Interviewer: Let's put both sequences down first, numbered sequentially along each chain.
Target, a gamma-glutamylcyclotransferase AIG2-like domain-containing protein: MEKRYYIAYGSNLNIRQMRMRCPSARIIGTAEIPGYGLLFKGSRTGSYLTIEPKEGVSVPVAVWETTEEDEAALDRYEGFPAFYYKAEMKLPIKGIRSGKIRSRKVYGYIMHEDRPHGIPSGYYVRTCLEGYRNFGFDEKILLEAVADSRRYCHEK
Starting binder, a nanobody: QVQLQESGGGLVQAGGSLRLSCAASGRISSRTILGWYRQAPGKERELVATILSDGNTLYADSVRGRFTIARDNAKNTVYLQMNSLNPEDTAVYYCNAIGYDRELRRLAEYWGQGTQVTVSS

Predicted starting complex, target first:
Amino acid sequence: MEKRYYIAYGSNLNIRQMRMRCPSARIIGTAEIPGYGLLFKGSRTGSYLTIEPKEGVSVPVAVWETTEEDEAALDRYEGFPAFYYKAEMKLPIKGIRSGKIRSRKVYGYIMHEDRPHGIPSGYYVRTCLEGYRNFGFDEKILLEAVADSRRYCHEK
Amino acid sequence: QVQLQESGGGLVQAGGSLRLSCAASGRISSRTILGWYRQAPGKERELVATILSDGNTLYADSVRGRFTIARDNAKNTVYLQMNSLNPEDTAVYYCNAIGYDRELRRLAEYWGQGTQVTVSS
Repeated sequence: MEKRYYIAYGSNLNIRQMRMRCPSARIIGTAEIPGYGLLFKGSRTGSYLTIEPKEGVSVPVAVWETTEEDEAALDRYEGFPAFYYKAEMKLPIKGIRSGKIRSRKVYGYIMHEDRPHGIPSGYYVRTCLEGYRNFGFDEKILLEAVADSRRYCHEK
Repeated sequence: QVQLQESGGGLVQAGGSLRLSCAASGRISSRTILGWYRQAPGKERELVATILSDGNTLYADSVRGRFTIARDNAKNTVYLQMNSLNPEDTAVYYCNAIGYDRELRRLAEYWGQGTQVTVSS
């Protein structure tokens, strides 16, 4: 079975959740996606994280080694290909234990860009924040995306 | 389209120093990931040093403490200062950039042609 490297930038940063979804996936390390920013989009039933091009920022990601079975489970969870599509890229990865760097091909899920902006649930935000803490990512990145979601949606 | 051109390679004695330069012919965002790779004969190309989008630097274990990567945004140039060179550092060195490409509408990777570094014993 061929293994591939999955990048997570949202709720699958949460190690407990990822272990439930993909029990055989293994944490490899961290990376970043330059020139992309976090934002919340979705449907009437919920809003979730995605990434889209944005000058001057980057998105931190965790890297998981996944099996074909893991990827199939992720495809189902993400509603691929209707809700999210897959993108492939090559990134330098800092190993989680060793701190050593190695370049690898990775895949991730990006929500189709025509989805509307939306405000995430408190539960979803807390799940993603816990994931940020798991990897020591700058929480301001996530919290700014939450604040942006309110501005886009013009709440009273 | 971004083009990368390395310079500064050559022959140097073990224990010596060399500074590689990589000039970009297109505009590189300050958030672009920049790096140096090397490939010795019969070996796979390996990442040597990188500057992340926030300016933090990471190094391969084999060069940590001896090599320094730096960026000069005004000159659109990335450098690799190589000190305490040993024969195992002999390789073709490649400049690399990773950033969003508006024409391709995706993340793109750019490579230079490479510059030879040879360290004699």
Where on the target does the nanobody sit, and how do we know?

Designer: We know it only from computation: structures and binding changes alike are predicted, and no measurement has confirmed them. In the model, the site is a patch of strands carrying target residues Glu32 to Pro34, Tyr36, Pro53, Ser58, Met89 to Pro92 and Lys100 to Ser103, with loop residues Gly35 and Glu55 to Val57 at its edge. The nanobody covers it with all three CDRs and some framework. Each design is compared with the best one so far, which I call the reference. At the outset, that is the starting nanobody.

Interviewer: Take Ser53Asn, in CDR2. State how it alters the interaction between the binder and the target.

Designer: The interaction is predicted to be diminished, so the starting nanobody stays the reference. Binder Ser53 hydrogen-bonds to target Glu32 through its backbone, while its side chain hydrogen-bonds to Glu32 and Ser58. With Asn53, the model can't place the residue dependably. Asn is also polar, so its larger size may be the problem in a spot that suits a small side chain.

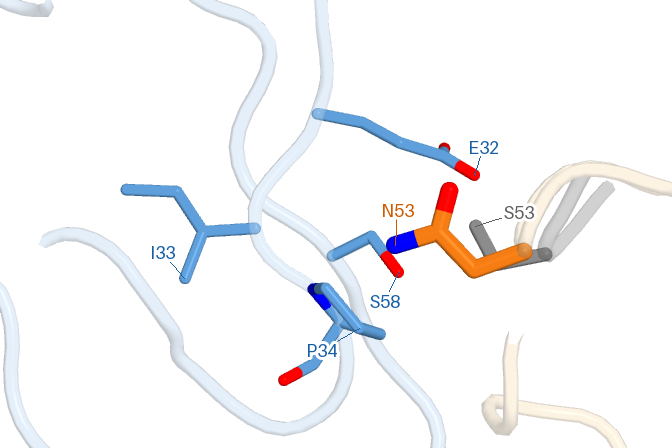
Ser53Asn laid onto the earlier design's pose, with target residues Glu32, Ile33, Pro34 and Ser58; the old side chain is gray, the new one orange and the target's residues blue. Throughout, dashed lines are the polar contacts of just the one model drawn; the text goes by what most predictions agree on, which may be fewer bonds.

Interviewer: Next is Arg31Asp in CDR1, which swaps a long positive side chain for a short negative one. Would it likely compromise the hold of the binder on the target?

Designer: Unlikely; the hold is predicted to tighten by a large margin, and this design becomes the reference. Arg31 packs on target Gly56 and hydrogen-bonds to its backbone. The Asp31 side chain hydrogen-bonds to the backbone of both Gly35 and Gly56, and it packs on those two and Val57. Nearby, binder Ser29 now packs on Glu55. A compact acidic group seems to suit this loop better than a long basic one.

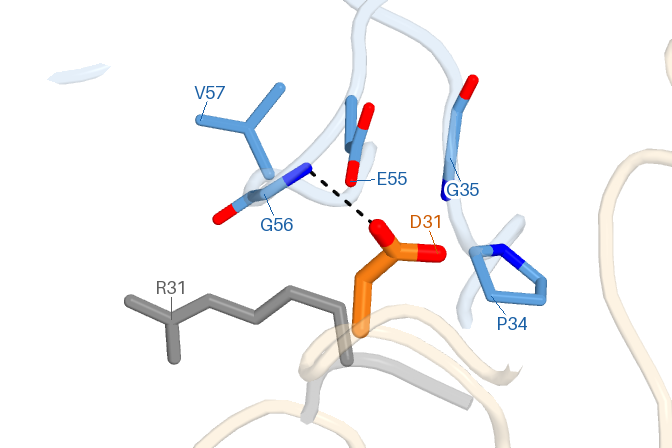
Arg31Asp beside target residues Pro34, Gly35, Glu55, Gly56 and Val57.

Interviewer: I'm tempted to drop Tyr100Arg, in CDR3, from the panel. Would that mean missing a better binder?

Designer: No, drop it; binding is predicted to decline sharply, and the Asp31 design remains the reference. Tyr100 packs on target Tyr36 and Pro53, a ring against a ring and a proline. Arg100 has no dependable placement in the model. Arg is charged and has no aromatic ring, which probably makes it a poor replacement on this greasy surface.

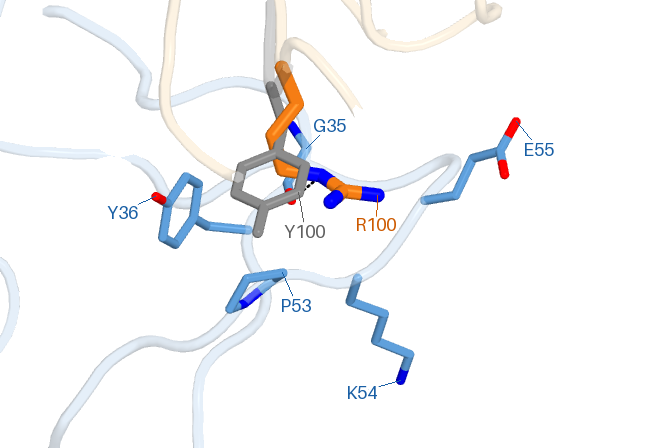
Tyr100Arg with target residues Gly35, Tyr36, Pro53, Lys54 and Glu55.

Interviewer: How would you describe the impact of Tyr59Ile, at the end of CDR2, on binding?

Designer: Negative, most likely, so the reference is unchanged. The contacts don't tell us why. Tyr59 only grazes target Ile101, and Ile59 does the same. The prediction favors Tyr here, but I can't point to an interaction that accounts for it.

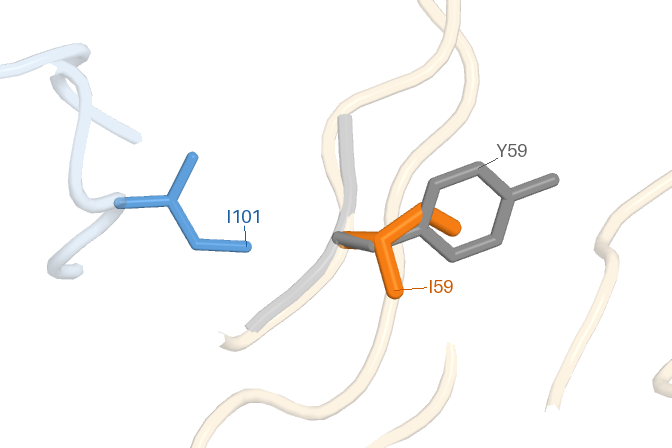
Tyr59Ile next to target residue Ile101.

Interviewer: Ser29His puts a bigger, ring-bearing side chain in CDR1, near target Glu55. Estimate whether it improves, impairs, or maintains binding.

Designer: It likely impairs binding, and the reference holds. That is a useful surprise, because the contacts look richer. Ser29 simply packs on Glu55, whereas His29 packs there and adds a hydrogen bond to it. The listed contacts can't explain the decline. The bulk of His may carry a cost they don't show, but that is a guess. An extra hydrogen bond doesn't guarantee a better design.

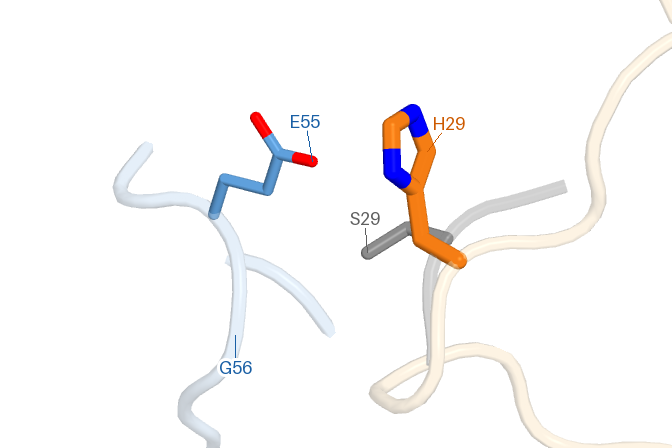
Ser29His with target residues Glu55 and Gly56.

Interviewer: Back to CDR3 with Tyr100His, which keeps an aromatic ring but a smaller one. How would it change the interaction with the target?

Designer: It would weaken it greatly, by the prediction, and the reference stays put. Tyr100 touches both Tyr36 and Pro53 of the target; His100 keeps Pro53 and loses Tyr36. The smaller, more polar ring probably covers too little of the surface.

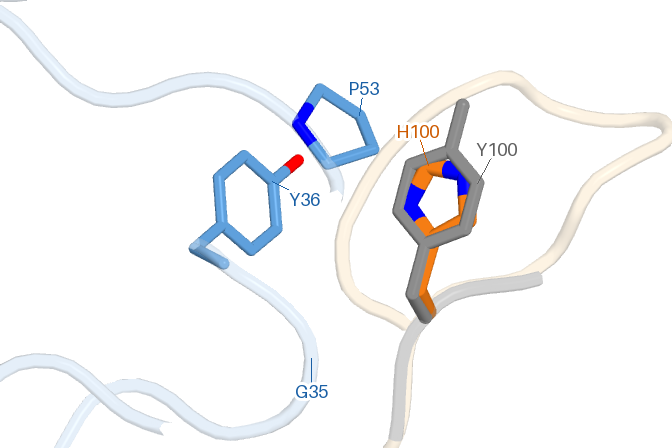
Tyr100His with target residues Gly35, Tyr36 and Pro53.

Interviewer: Now a very conservative one, Ile98Val in CDR3, which trims a single carbon. State how it alters the interaction between the binder and the target.

Designer: The interaction is predicted to be much diminished, so the reference doesn't move. Ile98 packs on target Leu91. Val98 loses that and makes only glancing contact with Pro34 and Lys90. Elsewhere, binder Leu47 gives up its packing on Pro92, while Asp31 picks up some on Pro34. Val is just as hydrophobic in kind but shorter, so the likely shortfall is reach.

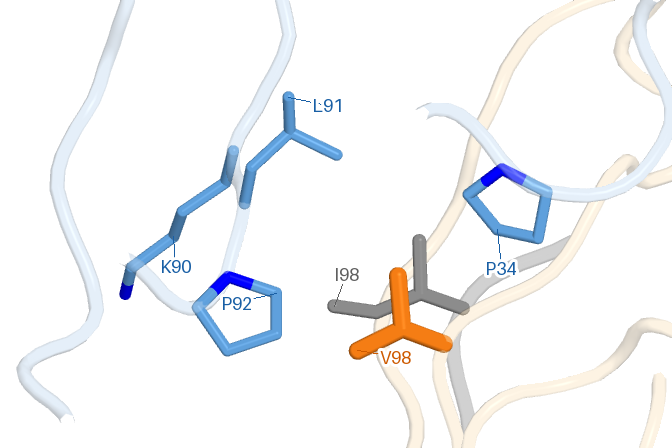
Ile98Val with target residues Pro34, Lys90, Leu91 and Pro92.

Interviewer: Asp31Asn keeps the size of the new Asp but removes its charge. Would it likely compromise the hold of the binder on the target?

Designer: Yes, very likely, and by a large margin; Asp31 stays in the reference. Its side chain hydrogen-bonds to the backbone of target Gly35 and Gly56. Asn31 hydrogen-bonds to the backbone of Val57 instead and packs only on Gly56. Binder Ser29 also loses its packing on Glu55, though Leu47 gains some on Ser103. As the two side chains are nearly the same size, the negative charge itself seems to matter.

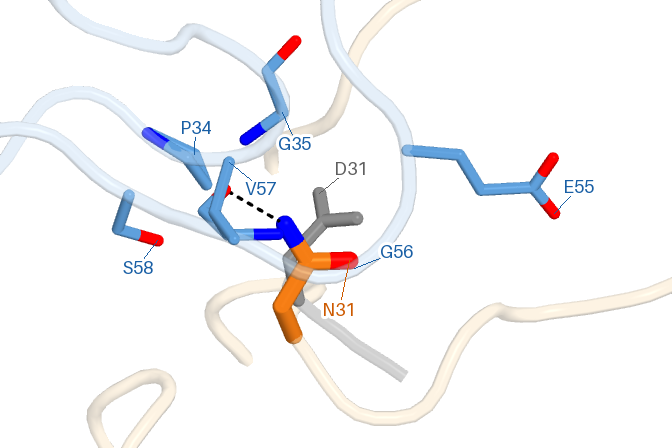
Asp31Asn with target residues Pro34, Gly35, Glu55, Gly56, Val57 and Ser58.

Interviewer: The next design carries two CDR3 substitutions, Ile98Met and Glu109Arg. I'm tempted to drop the pair. Would that mean missing a better binder?

Designer: No, drop it; predicted binding falls far below the reference, which stands. The model moves the nanobody to another part of the target. There Met98 packs on Lys140, Leu143 and Glu144, and Arg109 forms a salt bridge with Glu144. In the reference, Ile98 packs on Leu91 and Glu109 lies close to Lys90. A positive Arg109 would probably be repelled by that lysine, but the two changes came together, so neither can be blamed alone.

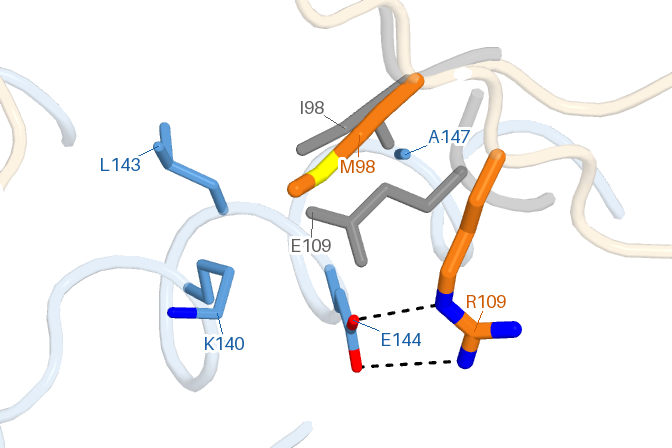
Ile98Met and Glu109Arg in their own pose, with the old binder laid onto it and target residues Lys140, Leu143, Glu144 and Ala147.

Interviewer: Tyr100Trp offers a larger aromatic ring system. How would you describe its impact on binding?

Designer: Negative, most likely, and strongly so; the reference keeps Tyr100. The packing on target Tyr36 and Pro53 isn't dependably replaced, as the model finds no settled position for Trp100. Aromaticity alone is evidently not enough in these predictions. Trp may simply be too big for the space Tyr fills.

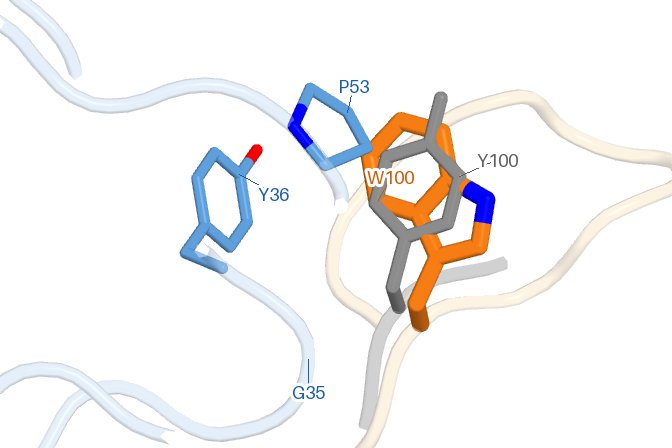
Tyr100Trp with target residues Gly35, Tyr36 and Pro53.

Interviewer: Here is another pair, both in CDR1: Asp31Arg, which restores the original residue, and Ile33Pro. Estimate whether they improve, impair, or maintain binding.

Designer: Together they likely impair it badly, and the reference is retained. Asp31 holds the Gly35 to Val57 loop, and Ile33 packs on target Glu32, Pro34 and Pro92. Neither new residue is placed with confidence. Losing the acid at 31 fits the earlier pattern, and Pro is a rigid residue that may disturb the CDR1 loop. How much each contributes can't be separated.

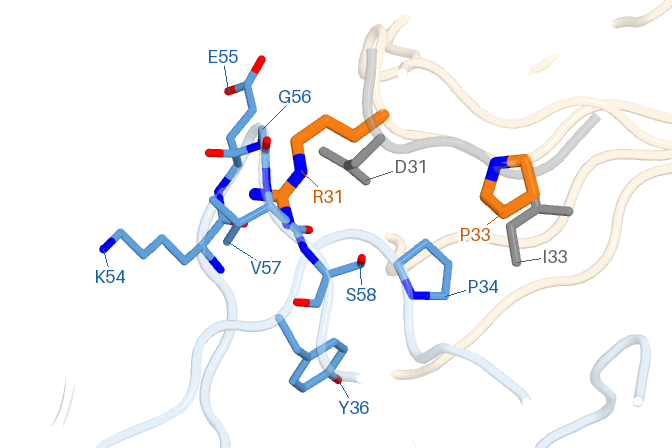
Asp31Arg and Ile33Pro laid onto the earlier design's pose, with target residues Pro34, Tyr36, Lys54, Glu55, Gly56, Val57 and Ser58.

Interviewer: At position 53 again, Ser53Ile brings in a branched hydrophobic side chain. How would it change the interaction with the target?

Designer: It would weaken it considerably, according to the prediction, so Ser53 remains in the reference. The Ser side chain hydrogen-bonds to target Glu32 and Ser58, and Ile can't do that with its hydrocarbon side chain. It is bulkier too, and the model doesn't place it reliably. Both size and lost polarity could contribute.

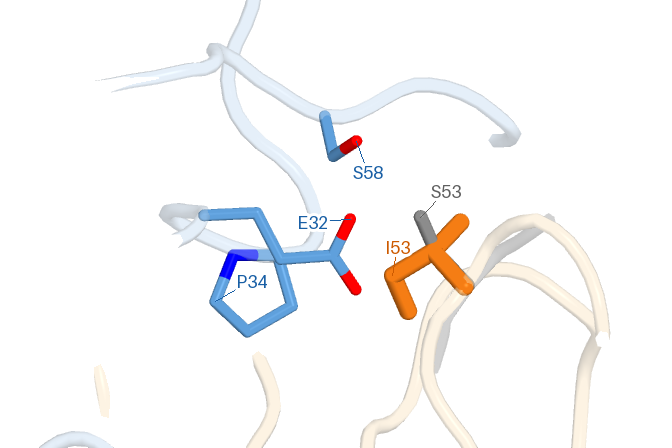
Ser53Ile with target residues Glu32, Pro34 and Ser58.

Interviewer: Then Asp31Ala with Ile33Met, again both in CDR1. State how this pair alters the interaction between the binder and the target.

Designer: The interaction is predicted to be severely diminished, and the reference is kept. Ala31 has no polar group to hydrogen-bond to the backbone of Gly35 and Gly56, as Asp31 does. Met33 replaces an Ile that packs on Glu32, Pro34 and Pro92. Neither newcomer is confidently positioned. The loss at 31 is a plausible cause, but this pair doesn't isolate it.

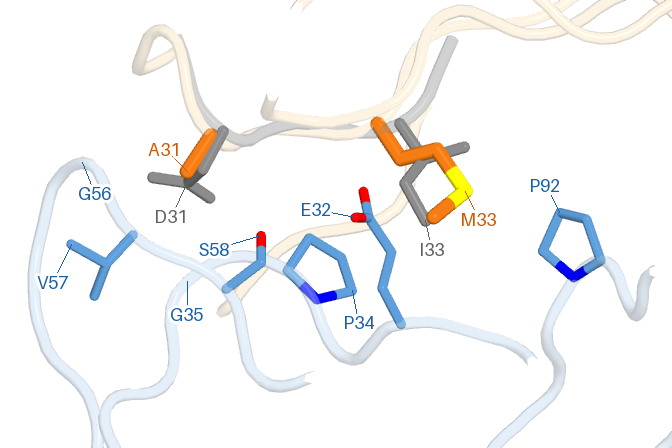
Asp31Ala and Ile33Met with target residues Glu32, Pro34, Gly35, Gly56, Val57, Ser58 and Pro92.

Interviewer: Two CDR3 substitutions come next, Ile98Thr and Leu107Asp, both making the loop more polar. Would they likely compromise the hold of the binder on the target?

Designer: Yes, likely compromising it heavily, so the reference stands. Ile98 packs on target Leu91, and Leu107 on Pro34 and Met89. Those are hydrophobic partners, and a polar Thr and a charged Asp are probably poor company for them. The model settles on no clear position for either, and the blame can't be divided.

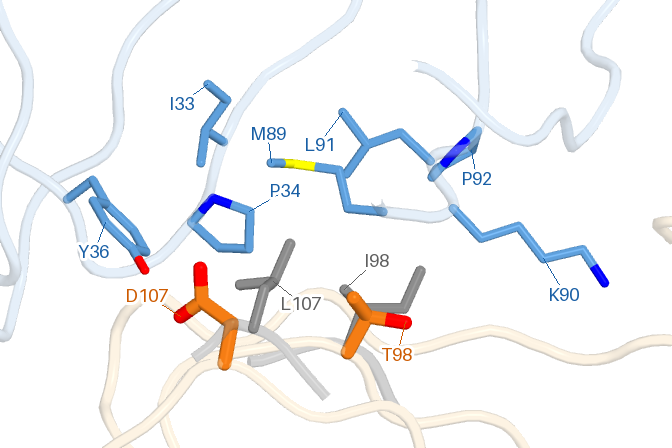
Ile98Thr and Leu107Asp laid onto the earlier design's pose, with target residues Ile33, Pro34, Tyr36, Met89, Lys90, Leu91 and Pro92.

Interviewer: I'm tempted to drop the design with Arg27Tyr in CDR1 and Asp101Asn in CDR3. It gives up a positive charge near target Glu55. Would that mean missing a better binder?

Designer: Yes, keep it; it is predicted to bind better, and it becomes the new reference. Arg27 makes a salt bridge with Glu55. Tyr27 trades that for a hydrogen bond plus packing on the same residue. Position 101 has no steady target contact before or after. The visible change is therefore at 27, where Tyr can combine polar and aromatic contact, but the pair was never split, so Asn101 may contribute too.

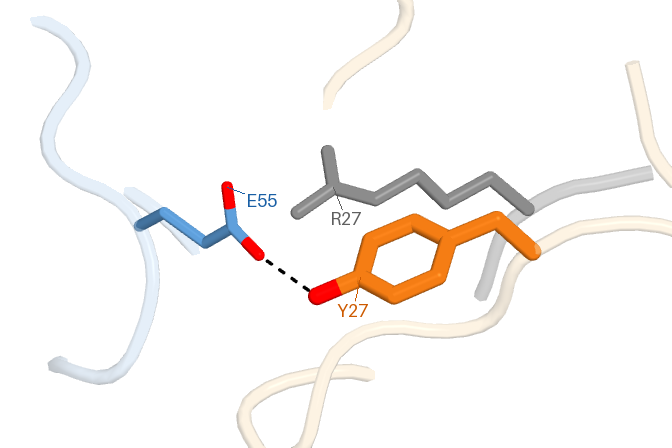
Arg27Tyr, from the design that also carries Asp101Asn, with target residue Glu55.

Interviewer: From that new reference, Ser29Asn and Asp31Ser go in together. How would you describe their impact on binding?

Designer: Negative, most likely, and the Tyr27 design remains the reference. Asn29 only skims Glu55 and Gly56, where Ser29 packs on Glu55. Ser31 still hydrogen-bonds to the backbone of Gly35 but loses that link to Gly56, though it packs on Gly56 and Val57. Ser is polar but uncharged, which fits the idea that this loop favors an acid. The separate shares are unknown.

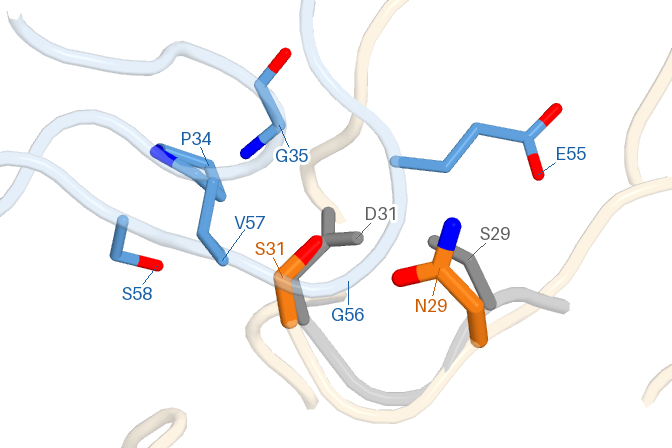
Ser29Asn and Asp31Ser with target residues Pro34, Gly35, Glu55, Gly56, Val57 and Ser58.

Interviewer: Asp31Ser also appears with Ser53Tyr, a big aromatic in CDR2. Estimate whether that pair improves, impairs, or maintains binding.

Designer: It likely impairs binding, and by a lot; the reference is unchanged. Asp31's grip on the glycine loop and Ser53's hydrogen bonds to Glu32 and Ser58 are both put at risk, and neither replacement has a trustworthy position. Tyr is far larger than Ser, so crowding at 53 is a reasonable suspicion, though not one this pair can prove.

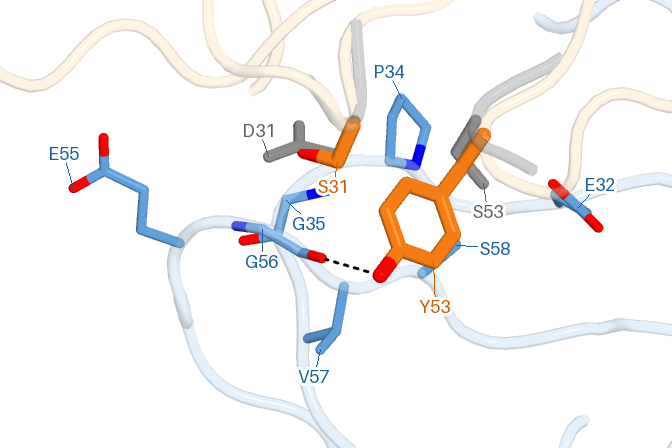
Asp31Ser and Ser53Tyr with target residues Glu32, Pro34, Gly35, Glu55, Gly56, Val57 and Ser58.

Interviewer: Asp54Ser, in CDR2, replaces an acid that has no steady target contact. How would it change the interaction with the target?

Designer: It would strengthen it, by the prediction, and this design becomes the reference. Ser54 hydrogen-bonds to target Glu32 through both its backbone and its side chain. Its neighbors shift: Leu52 and Ile98 now pack on Pro92, and Ser53 on Pro34. In exchange, Ser53 loses its side-chain hydrogen bonds to Glu32 and Ser58, and Ile33 no longer packs on Glu32. Removing a negative charge near the acidic Glu32 probably eases repulsion.

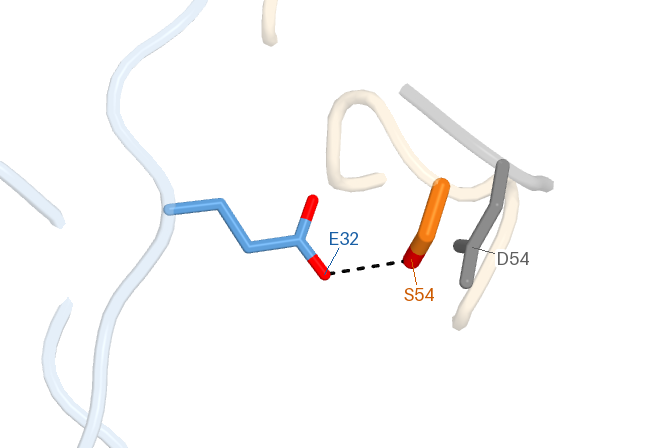
Asp54Ser with target residue Glu32.

Interviewer: So where does that leave the sequence?

Designer: That last design is the overall best, predicted to bind far better than the starting nanobody. It carries Arg27Tyr, Arg31Asp, Asp54Ser and Asp101Asn.
Best design: QVQLQESGGGLVQAGGSLRLSCAASGYISSDTILGWYRQAPGKERELVATILSSGNTLYADSVRGRFTIARDNAKNTVYLQMNSLNPEDTAVYYCNAIGYNRELRRLAEYWGQGTQVTVSS

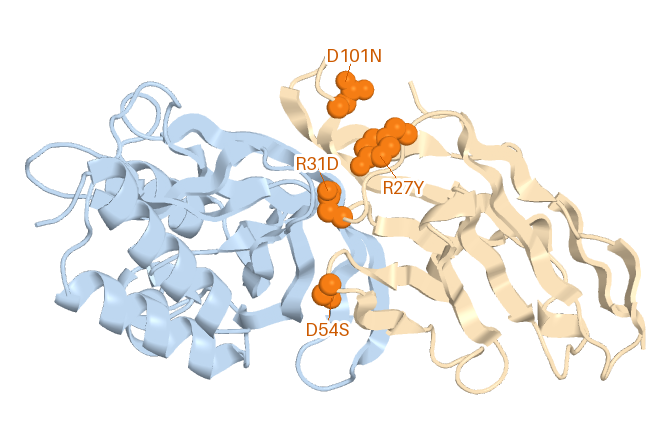
The whole complex, with the target in pale blue, the binder in pale orange, and the side chains that differ from the start as orange spheres.

Interviewer: What does this target want from a binder?

Designer: The predictions favor matching each part of the site with its own chemistry. At the glycine loop, binder position 31 wants a compact acid. Asp far outdoes Arg, and Asn alone is much worse; Ser, Ala and a return to Arg also fail, though only in pairs. Beside it, small Ser29 is preferred to His, and Tyr27 looks good against Glu55, with the caveat that it arrived with Asn101.

Around Glu32, CDR2 should stay small and polar. Ser53 outperforms Asn and Ile, and probably Tyr, while Ser54 is favored over an acid.

The greasy strands want well-fitted hydrophobic side chains. Tyr100 is the clearest case, with Arg, His and Trp all far worse against Tyr36 and Pro53. Ile98 is nearly as strict: even Val is much worse, and Met and Thr fail in pairs. Ile33 and Leu107 pack on the same surface, but their replacements were only tried alongside others, so keeping them is sensible rather than proven. Glu109, which forms a salt bridge with Lys90 in the best model, deserves the same caution. Tyr59 is worth keeping, for reasons the contacts don't show.

What to avoid, then, is bulk at 53, lost charge at 31, an acid facing Glu32, and polar or poorly sized side chains against the hydrophobic strands. And don't judge a substitution by counting its contacts: His29 gains a hydrogen bond and is still predicted to bind worse.